# Side-chain swaps in a minibinder for a LytTR-type domain

The target is an HTH LytTR-type domain-containing protein from Paenibacillaceae.

Target sequence: MRMPVLKRVDSETNELVMLDLNEVLFINIESRNIVYHTSNEKFYQITTLSELSEHLREQSFDILDKTNLVNMNKIKSLDSKYGKLYFEENPTSGSTFASVSALQQKIKKNDILRAIAANTNKSMEYTVKEPKLGYSLSAFRSTE

Starting binder: SDDALAEFILRRNQRNHALFFLGFYIGFQRETDPAEKASIRESYRLFARVLRRVFPDSPVIPLVNELERRMSQ

The predicted pose of the binder on its target:
């Protein structure tokens, strides 16, 4: 049985690993994190979106706000003044949007504009690749 | 048993179920060896089954089901 965990590569870098649980000798808690111990290594539970952020970029997801994970294959317009990414070309005041911070707009501007252009210029050839989902991870948090 | 271990892991990580299953999906997509991909997919199915049994009202279930559908294509 396999599961996703983090291996520390250096003091600031993690690697996503599909750990074989048959190799786990014991599980404990270290510094409030679940730690999986094998014969020669420690692996850590994934607990934050930032820990996954680089790996999610391969899947056409990106972190555009502290709490938002956005499917870059689905965005169709940007209101840059109010930091709103819409999933339709001509949004209204009631339209669903994902927030994007001013900093993330500055850093990701070309990526956002490139994705919007690709998503709105698609014709009858709607992609053969699997569509990605836009989800806010704040919506999956347990109620307080 | 594998089901009991999966339940223990999911109970200890209730705030991060979405991240857990997203991590599974990323691991599946990155893997190129068909035998390893199949092993990851079967492990995913086990955790998804346990999630649906132990946490039947979880708001994460729609995401988990969609990722499972994608891994089966």

All structures and binding outcomes here are computed predictions, not measurements.

## R15K

Problem: What does R15K do in the loop after the binder's first helix?

Solution: Predicted affinity holds steady, so the starting binder remains the running best. Both positively charged side chains only graze target R141.

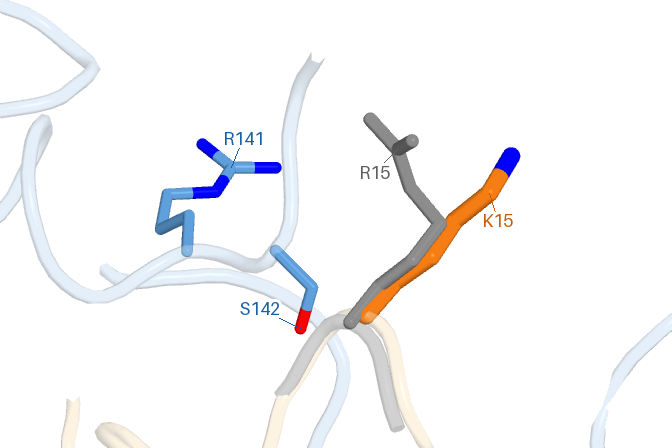
R15K near target R141 and S142, with the old side chain gray, the new one orange and target residues blue. Dashes in these pictures mark polar contacts in a single prediction; the text goes by what most predictions agree on, which may be fewer bonds.

## F20V + E36R

Problem: How does F20V + E36R, in helices 2 and 3, compare?

Solution: The candidate scores level with the running best and is dropped. The smaller V20 keeps target M3 but loses P4, while R36 replaces a salt bridge to target R2 with a like-charge pairing. New contacts elsewhere, including a hydrogen bond from binder N13 to target Q45, may compensate.

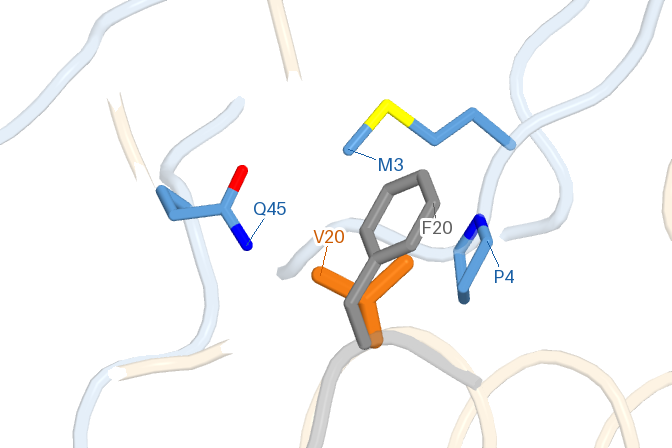
F20V beside target M3, P4 and Q45.

## F24L + I26L

Problem: What follows from F24L + I26L in helix 2?

Solution: Predicted affinity barely moves, and neither swap is kept. F24 lies against target R2, M3, P4 and M18, whereas L24 reaches only P4. Position 26 keeps target H55 and L56 and trades L16 for L52 and Q59, so both sites retain some nonpolar packing.

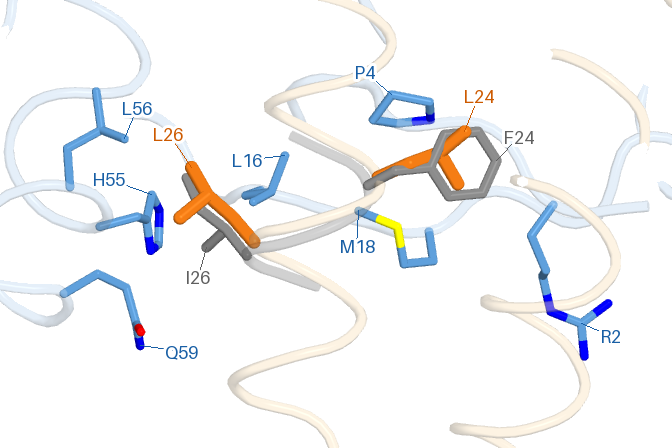
F24L + I26L among target R2, P4, L16, M18, H55, L56 and Q59.

## D2F

Problem: Does D2F, near the binder's N-terminus, matter?

Solution: The predicted effect is neutral, leaving the running best unchanged. The ring rests on target M1, as the aspartate does, and binder L5 loses its contact with that methionine.

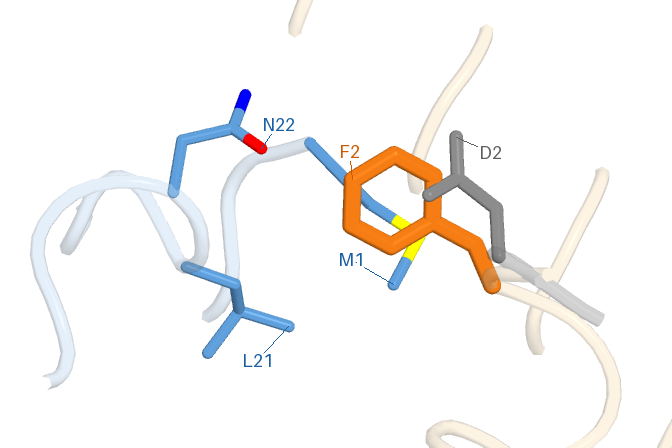
D2F with target M1, L21 and N22.

## A18F + F24Q

Problem: How does helix 2 respond to A18F + F24Q?

Solution: The candidate is expected to bind about as well and is set aside. F18 meets only target F140, as alanine does. Q24 loses target M3 but keeps P4 and M18 and hydrogen-bonds to the R2 backbone, which may explain why a polar residue is tolerated.

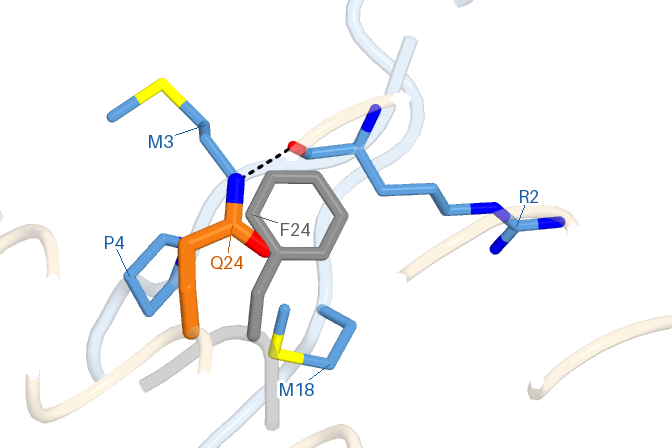
F24Q beside target R2, M3, P4 and M18.

## G27L + F47W

Problem: What happens with G27L + F47W, in helices 2 and 3?

Solution: Predicted affinity rises, and this becomes the running best. Glycine scarcely reaches target L16 and M18, whereas L27 nestles against both, plus P4 and V17. W47 keeps target M1 and M3, adds L21 and hydrogen-bonds to the R2 backbone, which a phenylalanine ring cannot do. Fuller nonpolar packing plausibly outweighs the hydrogen bonds lost at binder R30 and S43, though neither swap can be credited alone.

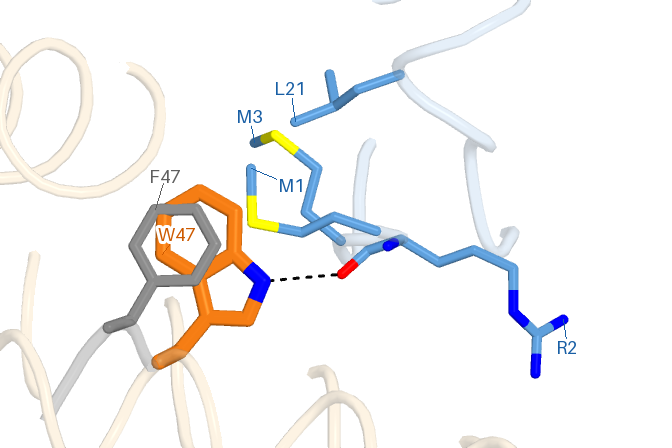
F47W against target M1, R2, M3 and L21.

## D2Y

Problem: What does D2Y do at the N-terminal end?

Solution: It scores about the same as the running best, which stays. Tyrosine extends beyond target M1 to L21 and N22, hydrogen-bonding to N22, while binder L5 loses M1. The added contacts bring no clear predicted gain.

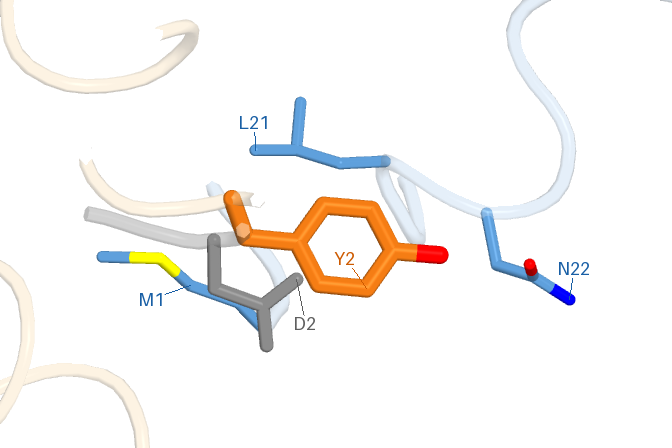
D2Y near target M1, L21 and N22, with the old binder laid onto the new pose.

## L46I

Problem: How does L46I fare in helix 3?

Solution: Predicted affinity is essentially unchanged, and L46 stays. Leucine packs against target M1, while isoleucine only brushes it, suggesting that this contact contributes little.

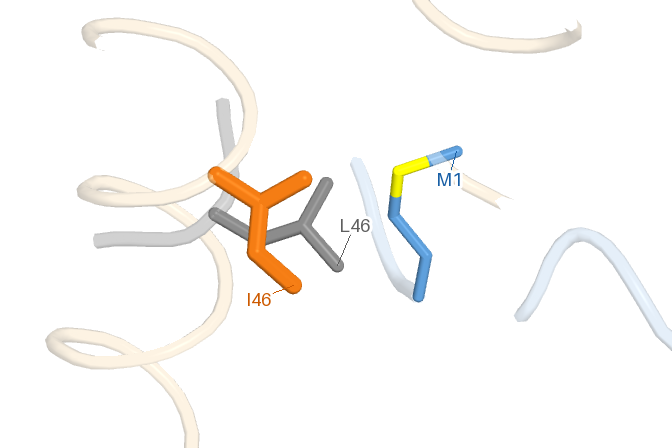
L46I next to target M1.

## D2Y + G23A

Problem: What if D2Y is combined with G23A in helix 2?

Solution: The candidate is expected to be a stronger binder, and both swaps are carried forward. Y2 again meets target M1, L21 and N22. Alanine's methyl group turns glycine's glancing contacts with target P4, L16 and L52 into steady packing. Since D2Y alone is neutral, G23A probably makes the difference, filling a small gap and perhaps stabilizing the helix.

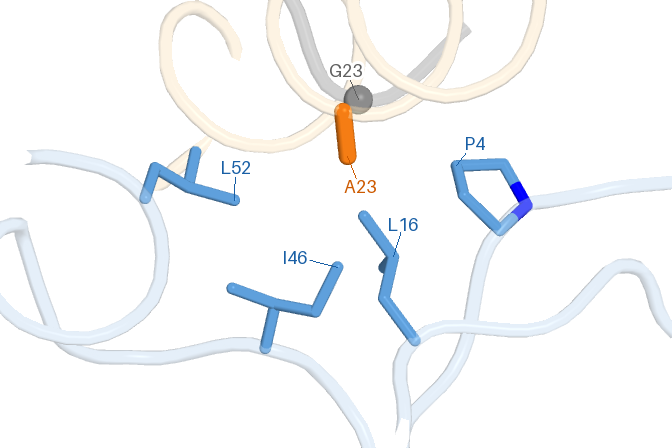
G23A among target P4, L16, I46 and L52.

## A23L + Q29E

Problem: What comes of A23L + Q29E in helix 2?

Solution: Predicted affinity falls sharply, and the pair is discarded. L23 adds target I46 to alanine's contacts, but the binder shifts, and its L19, Y25 and I26 lose target T48, Q59 and H55, respectively. E29 loses glutamine's faint contact with target Q59. Leucine may be too bulky here, although Q29E could share the blame.

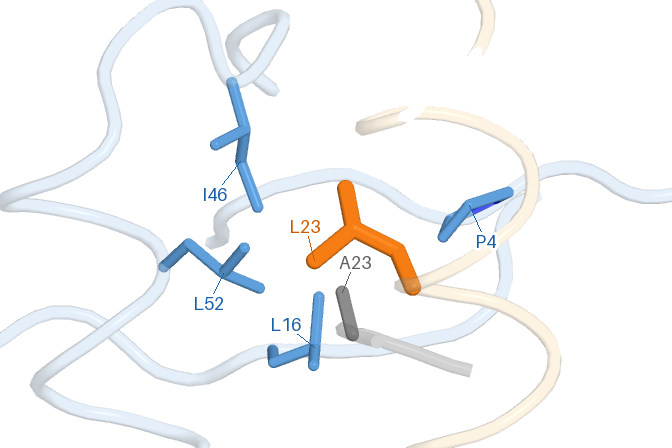
A23L with target P4, L16, I46 and L52.

## A23E + R30L

Problem: How does A23E + R30L compare along the same helix?

Solution: It scores far below the running best and is rejected. No reliable bound arrangement emerges, so the new contacts are unknown. A larger, charged side chain probably suits alanine's nonpolar niche poorly, but the effect of replacing R30, which skims target L16 and H55, cannot be separated.

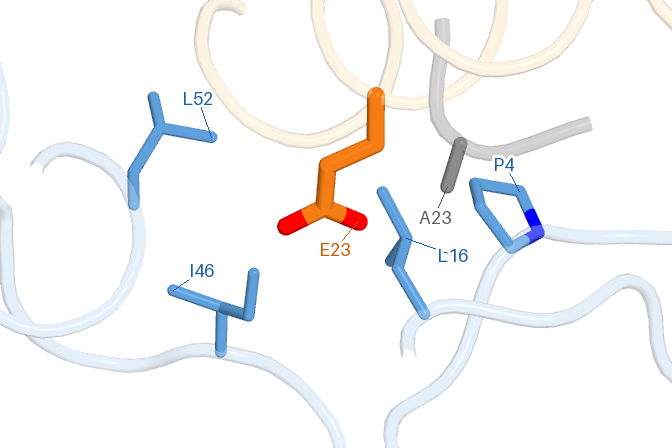
A23E and target P4, L16, I46 and L52.

## F24E + W47M

Problem: What is the effect of F24E + W47M, in helices 2 and 3?

Solution: The predicted effect is strongly negative, so neither is kept. E24 loses target M3 and puts a charge beside nonpolar P4 and M18. M47 retains only target M1, giving up M3, L21 and the hydrogen bond to the R2 backbone. Position 24 tolerates leucine and glutamine in earlier candidates, so the new charge, the lost tryptophan or both are likely responsible.

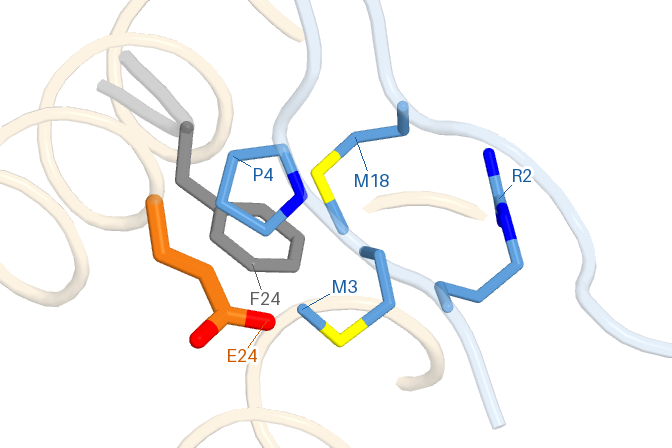
F24E beside target R2, M3, P4 and M18.

## I40R

Problem: What does I40R do in helix 3?

Solution: It is expected to hurt binding, and I40 stays. Arginine still touches target M18 but brings a positive charge near target R2, which loses its hydrogen bond with binder S39. Repulsion is a plausible cause, though a similar pairing is tolerated in the E36R candidate.

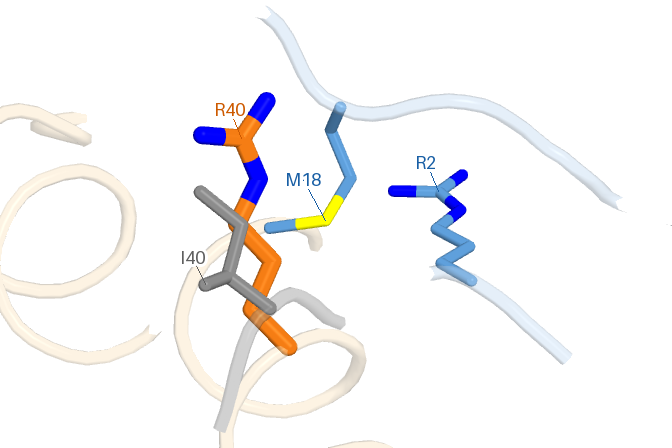
I40R near target R2 and M18.

## L67I

Problem: How does L67I fare in helix 4?

Solution: Predicted affinity rises, making this the running best. Leucine has no lasting target contact, while isoleucine settles against target I63. Binder Y25 also reaches I63, binder Q29 hydrogen-bonds to target S60, and binder L63 meets target T67. The different branching seems to seat this region better, although binder I40 loses target M18.

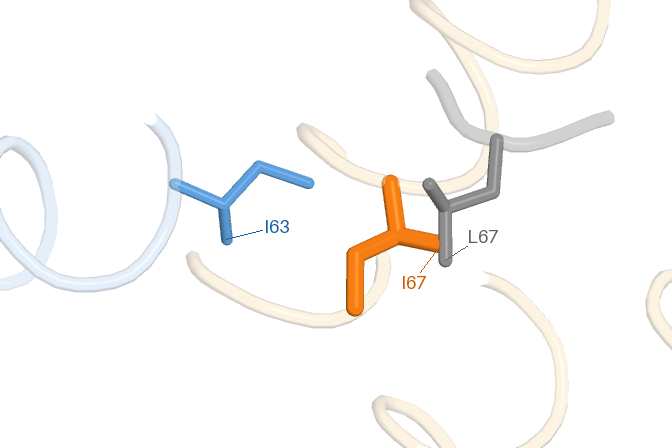
L67I beside target I63.

## Y25L

Problem: What follows from Y25L in helix 2?

Solution: The candidate is expected to be a weaker binder, so Y25 remains. Tyrosine spans target Q59 and I63, but the shorter leucine holds neither. The binder shifts, losing hydrogen bonds to target Q45 and S60, which suggests that the ring helps set its position.

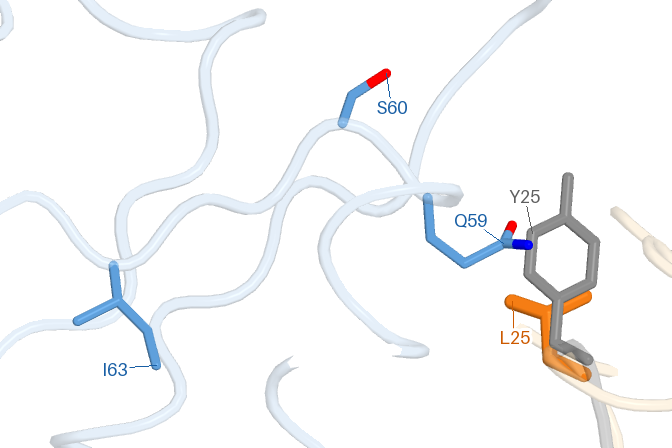
Y25L with target Q59, S60 and I63.

## S58D + L63W

Problem: How does S58D + L63W, in a loop and helix 4, compare?

Solution: Predicted affinity stays about level, and the swaps are left out. Position 58 has no steady target contact either way. W63 exchanges leucine's partners, target I63 and T67, for L64 and L103, apparently relocating the packing without improving it.

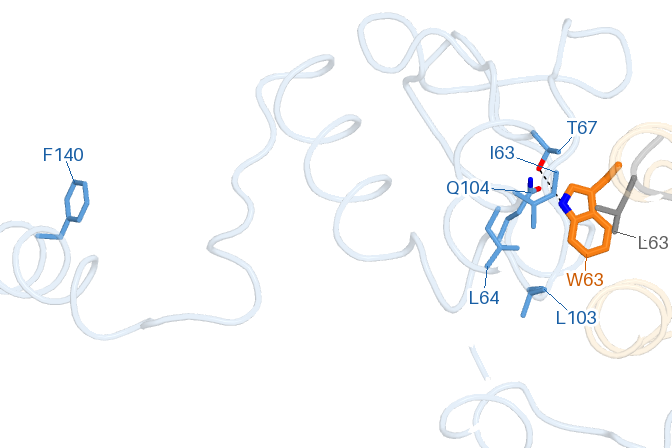
L63W among target I63, L64, T67, L103, Q104 and F140.

## What the target asks of a binder

The best design carries D2Y + G23A + G27L + F47W + L67I. It scores far above the start in predicted binding, with a confidently modelled interface.

Final binder: SYDALAEFILRRNQRNHALFFLAFYILFQRETDPAEKASIRESYRLWARVLRRVFPDSPVIPLVNEIERRMSQ

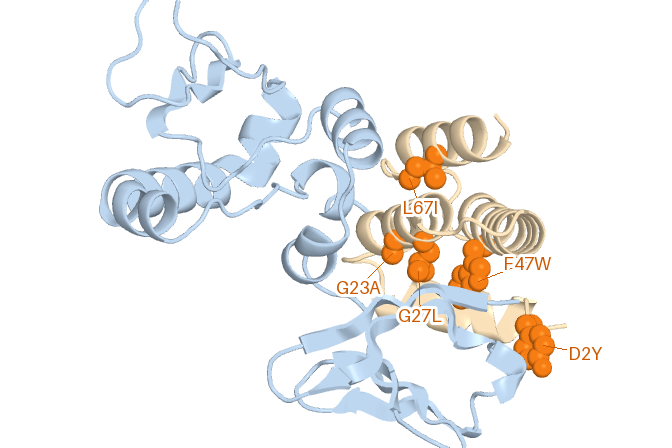
The final complex, with the target pale blue, the binder pale orange and side chains that differ from the start as orange spheres.

The predictions favor closely fitted nonpolar side chains along binder helix 2, where L19, F20, F24 and I26 pack throughout the accepted designs. Position 23 appears to need a small residue, alanine, against target P4, L16 and L52, while position 27 has room for leucine against target P4 and L16 to M18. In helix 3, binder W47 combines packing on target M1, M3 and L21 with a backbone hydrogen bond. Around target Q59 and I63, the predictions favor an aromatic Y25 and a beta-branched I67 on the binder.

They disfavor arginine at binder position 40 and leucine at 25. Less certainly, since these come from paired swaps, they argue against bulk or charge at 23, and against charge at 24 combined with loss of W47. Binder positions 2, 15 and 46 look comparatively forgiving.